Interviewer: The target is a PTS EIIB type-2 domain-containing protein from Bacillota.

Target sequence: MLHIVTICGCGMGSSVILKMNAEKALKDLDIEARLEVSDITTGKGAARTADLVLIGRELAYLVQDIDKPIIQLTSFVNKQEIKDKLREYCEANGIKQKL

Starting minibinder sequence: SGERAVEAAVRRFAAIMGPALRVVRREKRANGGRPPERALRRVRRTFERALRLHRRGLALYYSDDEVREIVREIRRQFERAIA

Backbone model:
Amino acid sequence: MLHIVTICGCGMGSSVILKMNAEKALKDLDIEARLEVSDITTGKGAARTADLVLIGRELAYLVQDIDKPIIQLTSFVNKQEIKDKLREYCEANGIKQKL
Amino acid sequence: SGERAVEAAVRRFAAIMGPALRVVRREKRANGGRPPERALRRVRRTFERALRLHRRGLALYYSDDEVREIVREIRRQFERAIA
């Protein structure tokens, strides 16, 4: 099971939107994963335990020294961007998707 | 664009609720861990007004079902924050 940490910094409600969009993308791609929602203050610590980090591009500096795969997002509301980047990651890393 | 509108709505909602919840947390500390009833009524009114506006912004980009899911989770986060 893939462990994914999402990091968003826009306050109450933004993490919910990113989580919802990531969950829908994972379901559409038939990827078994656990999403951990994090923020600016806890995200670096959470990212160290993750298999993959989803983070807003403007926050990438928080994880620049973490030896984990990082997906940088231009928008947490862009459903298609999230799906495309997850698919690309899984294809590049041999992670099984929908059979 | 709908994405920019949602991002603006999220920032606006956070700008309203951040200070409001800080007031509640301060009142909790000043009152032995329980905010005064008047503070709770005030923050709930603020939340419901802010949430109605936020829902309209979300509806420009998300389906009715998606908006309901987002609103439900925001309400859970709010209730935990004032508990």

All structures and outcomes here are computed rather than measured, with each predicted complex scored at its interface.

What does V10T, in the binder's first helix, do?

Designer: Computed binding goes up sharply, and this candidate becomes the parent. Valine lies against the target's S14 and F76. Threonine keeps both and also reaches G13 and I17. Elsewhere, binder A14 meets target G11, while binder E66 loses its salt bridge to target K24. A small, partly polar side chain may suit this spot beside a glycine and a serine, though no hydrogen bond is predicted for the new hydroxyl.

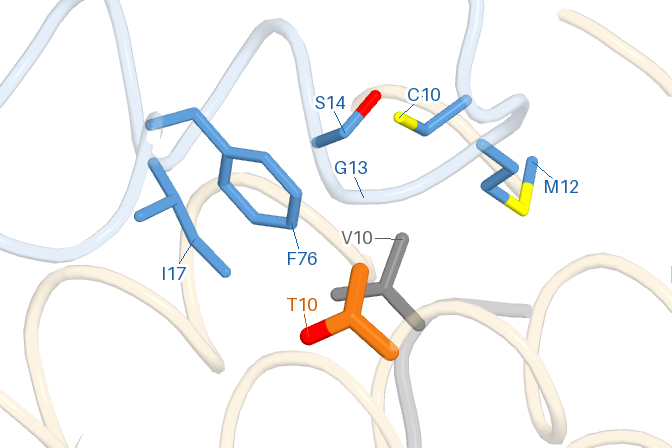
V10T, with the old side chain gray, the new one orange and target residues blue, including G13, S14, I17 and F76. Only one of the repeated predictions is pictured each time, with dashes for its possible hydrogen bonds; a bond that most other predictions lack is treated as absent in the text.

Interviewer: How does I70Y, in the third helix, fare?

Designer: It is inferior by the score, so isoleucine stays. Tyrosine keeps isoleucine's contacts with the target's I17 and M20 and adds V16, but the hydrogen bonds from binder E3 and E7 to target N78 and S75 disappear. The larger ring may shift the binder enough to disturb its first helix.

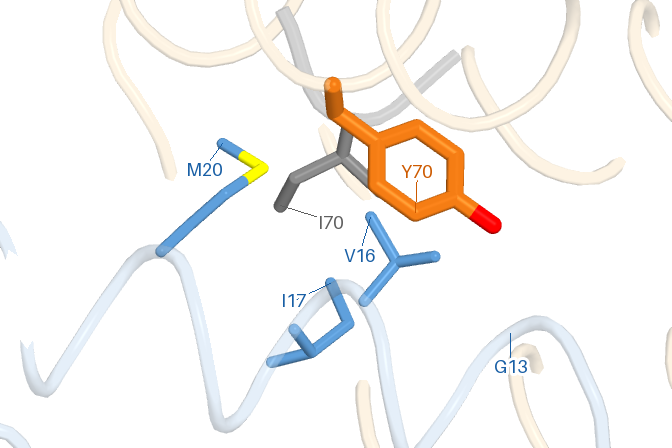
I70Y beside target residues V16, I17 and M20.

Interviewer: And E69Q, in the same helix?

Designer: Computed binding is about the same, and the parent stands. Both side chains touch target M20. Glutamate also forms a salt bridge with target K24 while sitting near the like charge of target E23. Neutral glutamine gives up the attraction and the repulsion together, and the two may cancel.

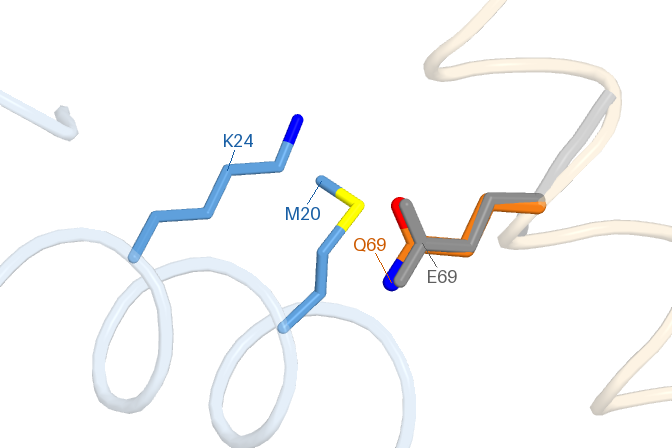
E69Q with target residues M20 and K24.

Interviewer: What about Y62I, in the loop between the second and third helices?

Designer: That candidate is predicted to bind far more weakly and is dropped. Tyrosine rests against the target's I17, M20, V77 and K79, and hydrogen-bonds to N21 and the backbone of V77. Isoleucine makes no lasting contact, and the neighbouring binder Y61 also loses target V77. The site seems to need the ring's reach and a hydrogen-bonding group, and isoleucine has neither.

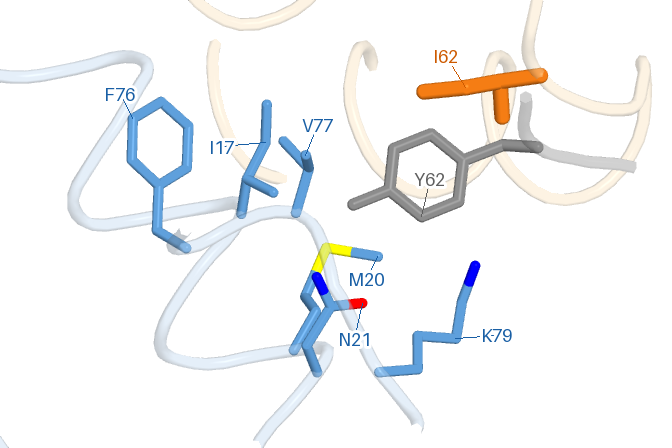
Y62I among target residues I17, M20, N21, V77 and K79.

Interviewer: What happens with E3M, near the start of the first helix?

Designer: It is expected to enhance affinity, and it joins V10T in the parent. Methionine lies along the target's V77 and N78 as glutamate does, but without the hydrogen bond to N78. A nonpolar side chain is probably a better neighbour for that valine than a charged one, enough to outweigh the lost bond.

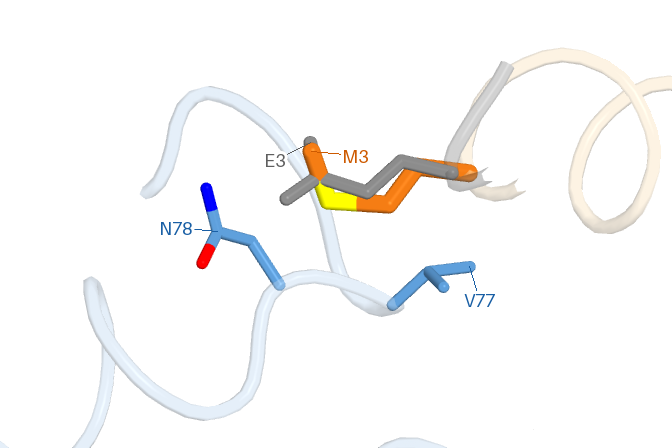
E3M next to target residues V77 and N78.

Interviewer: How does T46I, in the second helix, compare?

Designer: It is about level by the score and is not kept. Neither threonine nor isoleucine has a stable contact with the target from here.

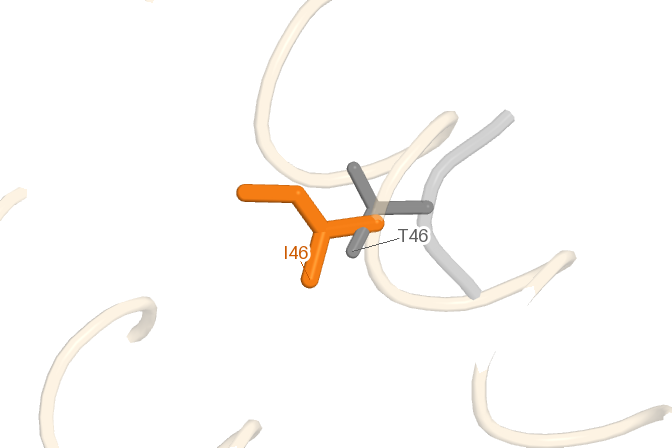
T46I, with no target residue close enough to be drawn.

Interviewer: What is the effect of E7W, in the first helix?

Designer: The predicted effect is negative, so glutamate remains. Tryptophan still touches the target's F76 and V77, but glutamate's hydrogen bond to S75 is gone, and binder T10 loses target G13. A new hydrogen bond from binder Q77 to target S15 does not compensate. The lost polar contact, the added bulk or both could be responsible.

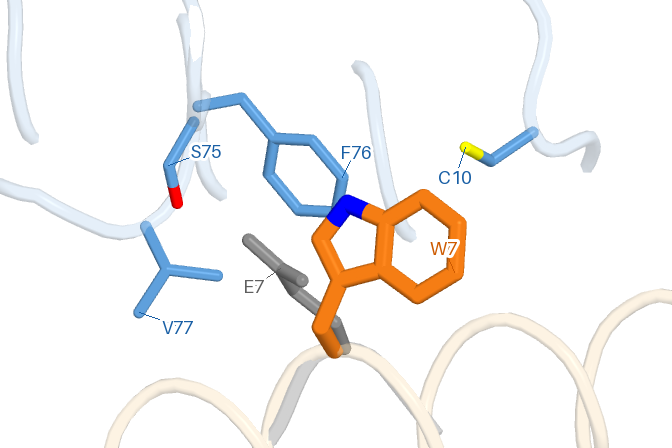
E7W with target residues S75, F76 and V77.

Interviewer: And I74Y, in the third helix?

Designer: Computed binding goes down, and the parent is retained. Isoleucine touches target V16. Tyrosine keeps that contact, leans on target G13 and hydrogen-bonds to its backbone, while binder Y61 gains a hydrogen bond to the backbone of target K79. These gains do not explain the decline, though a large ring may be awkward to fit here.

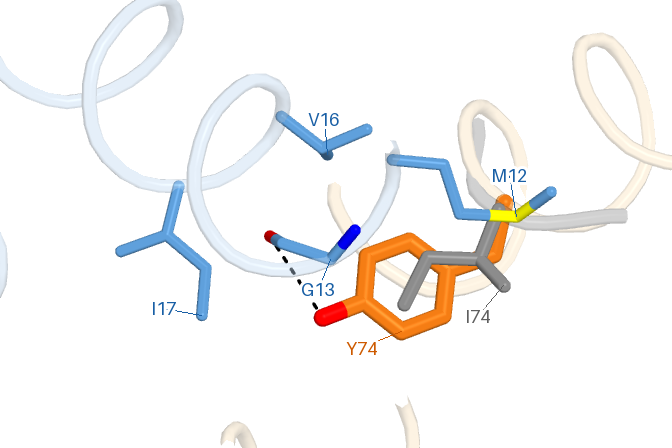
I74Y near target residues M12, G13, V16 and I17.

Interviewer: What does F78Y do, one turn further along?

Designer: Predicted affinity hardly moves, so phenylalanine stays. It only grazes target M12, whereas tyrosine sits more fully against it, and binder Q77 gains a hydrogen bond to target S15. The extra contact brings no clear benefit.

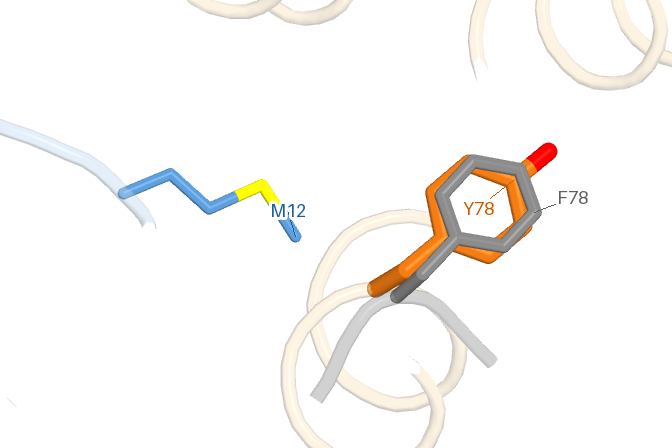
F78Y beside target residue M12.

Interviewer: How about Y61E, at the end of the second helix?

Designer: It is expected to reduce affinity and is set aside. Tyrosine covers the target's V77 and K79, but glutamate merely brushes K79 and forms no salt bridge with it. Binder Y62 also loses target I17. A broad ring appears more useful here than a charge opposite to the lysine's.

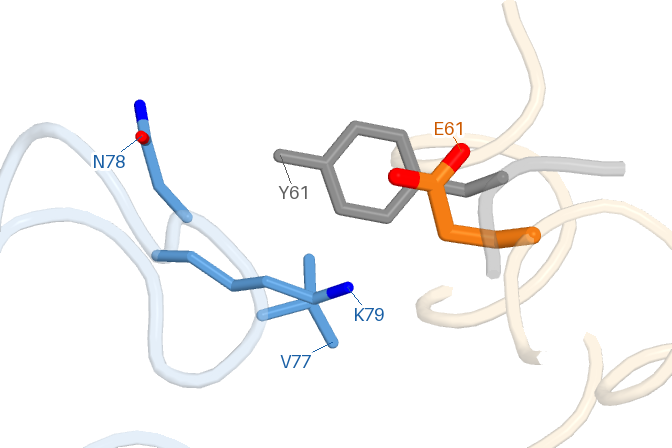
Y61E with target residues V77, N78 and K79.

Interviewer: What comes of E73R, in the third helix?

Designer: This candidate is predicted to bind more tightly and becomes the parent, with V10T and E3M carried along. Glutamate touches only target V16, while arginine also reaches M20 and forms a salt bridge with E23. Binder Q77 now rests on target V16 and hydrogen-bonds to S15 and the backbone of G13, and binder E69 is no longer close to target E23. The gain could come from the new contacts or from removing a negative charge in the region facing E23.

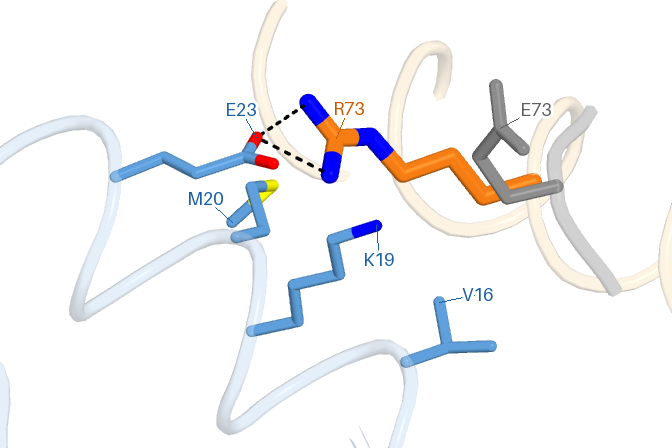
E73R facing target residues V16, K19, M20 and E23.

Interviewer: And L53P, in the second helix?

Designer: The predicted effect is neutral, and leucine is kept. Neither residue engages the target. Proline generally destabilizes helices, however, and an unchanged interface says little about how well the binder folds.

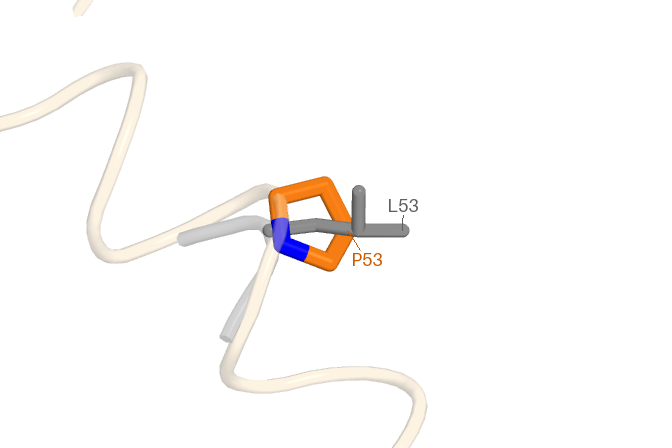
L53P, with no target residue near enough to show.

Interviewer: What does R73G do in the third helix?

Designer: Computed binding stays about the same, and the parent keeps arginine. Glycine scarcely reaches target V16 and gives up both M20 and the salt bridge to E23, while binder Q77 loses its contact with target V16. So arginine's salt bridge looks dispensable. Taken together, the two mutations suggest that being rid of glutamate at position 73 matters more than what arginine adds.

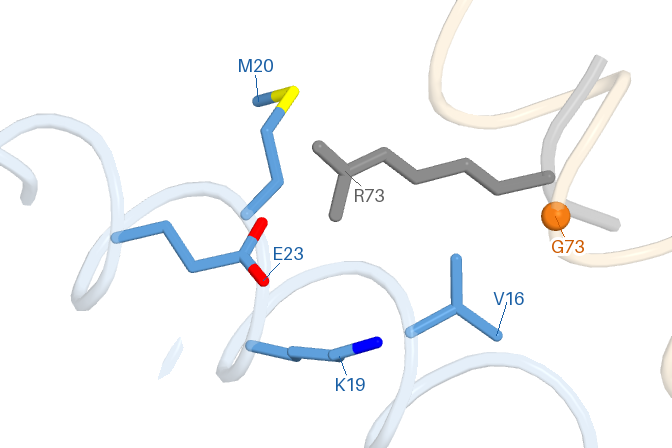
R73G with target residues V16, K19, M20 and E23.

Interviewer: How does T46I fare on the present parent?

Designer: Again it roughly ties by the score and is not carried forward. This second-helix position remains out of steady contact with the target, whichever of the two side chains it bears.

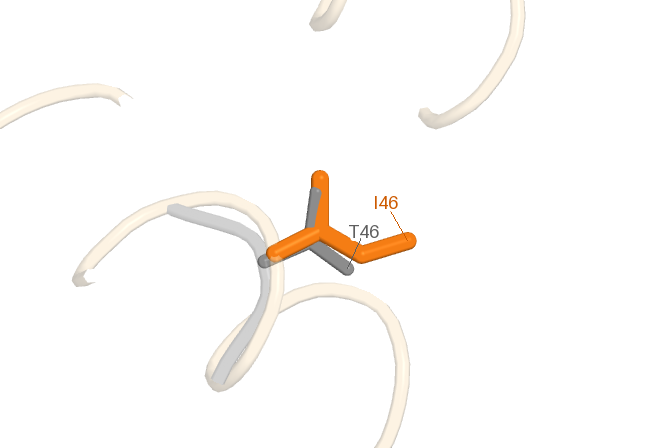
T46I, without any target residue in drawing range.

Interviewer: What about H54L, also in the second helix?

Designer: No real change in affinity is expected, so histidine stays. It makes a glancing contact with target I17, which leucine lacks. Binder T10 and L21 also lose their contacts with target G13 and M12, respectively, apparently at little cost.

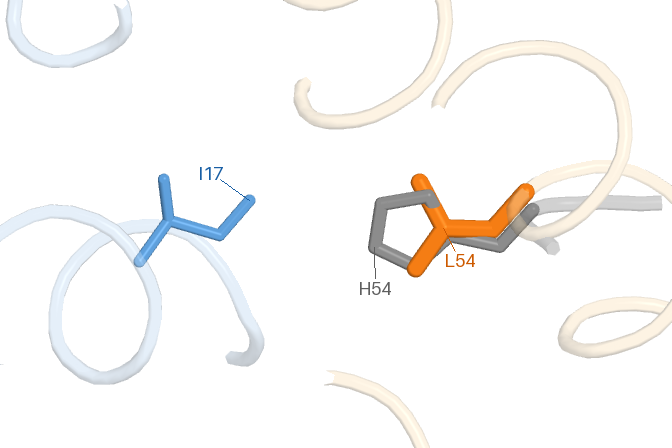
H54L near target residue I17.

Interviewer: And M17V, in the binder's first helix?

Designer: It is predicted to bind about as tightly as the parent, which is left unchanged. Methionine reaches target M12, and the shorter valine does not. Binder L21 loses target M12 too, and binder A14 loses target G11, while binder F13 gains target G13. This edge of the interface seems to tolerate some rearrangement.

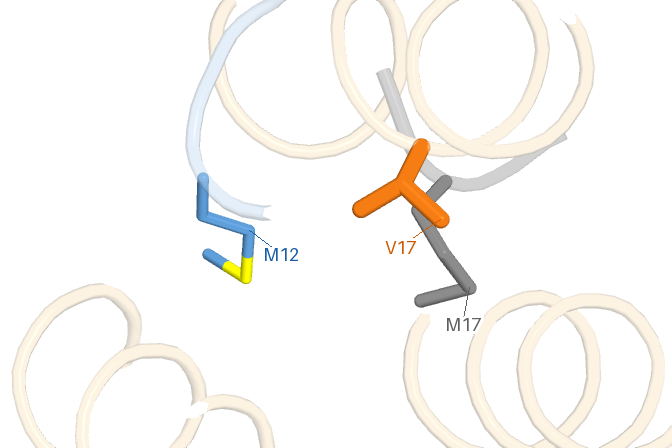
M17V beside target residue M12.

Interviewer: Which candidate is best overall?

Designer: The one carrying E3M, V10T and E73R. It is far superior to the start by the score, and its interface is predicted with confidence.

Its sequence is: SGMRAVEAATRRFAAIMGPALRVVRREKRANGGRPPERALRRVRRTFERALRLHRRGLALYYSDDEVREIVRRIRRQFERAIA

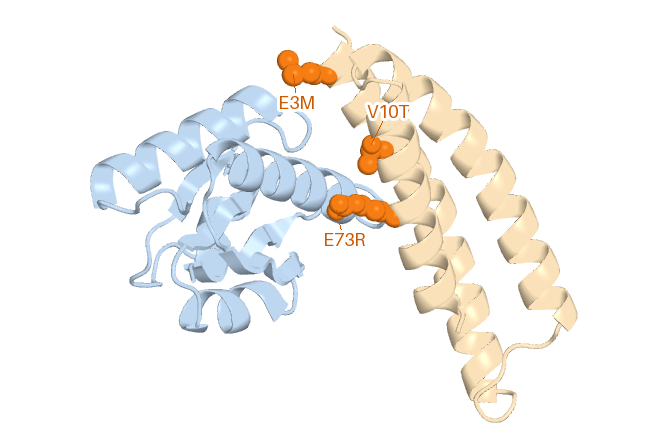
The whole final complex, with the target pale blue, the binder pale orange and the side chains changed by E3M, V10T and E73R as orange spheres.

Interviewer: What does this target want from a binder?

Designer: The predictions favor covering two neighbouring target surfaces: the stretch from S75 to K79, and the helix bearing S14, V16, I17 and M20. Binder Y62 spans both with its ring and hydrogen bonds, and Y61 supports it with another ring against target V77 and K79. In the binder's first helix, they favor a small, partly polar threonine at 10, a nonpolar methionine at 3, and glutamate at 7 for its hydrogen bond to target S75. In the third helix, they favor compact hydrophobic isoleucines at 70 and 74. At 73, arginine is preferred to glutamate, although glycine does about as well as arginine.

They argue against isoleucine at binder position 62, glutamate at 3, 61 or 73, and large aromatic rings at 7, 70 or 74, even where a ring adds contacts. The mutations tried at 17, 46, 53, 54, 69 and 78 make little predicted difference, so those positions appear to leave more room to choose side chains for folding and solubility.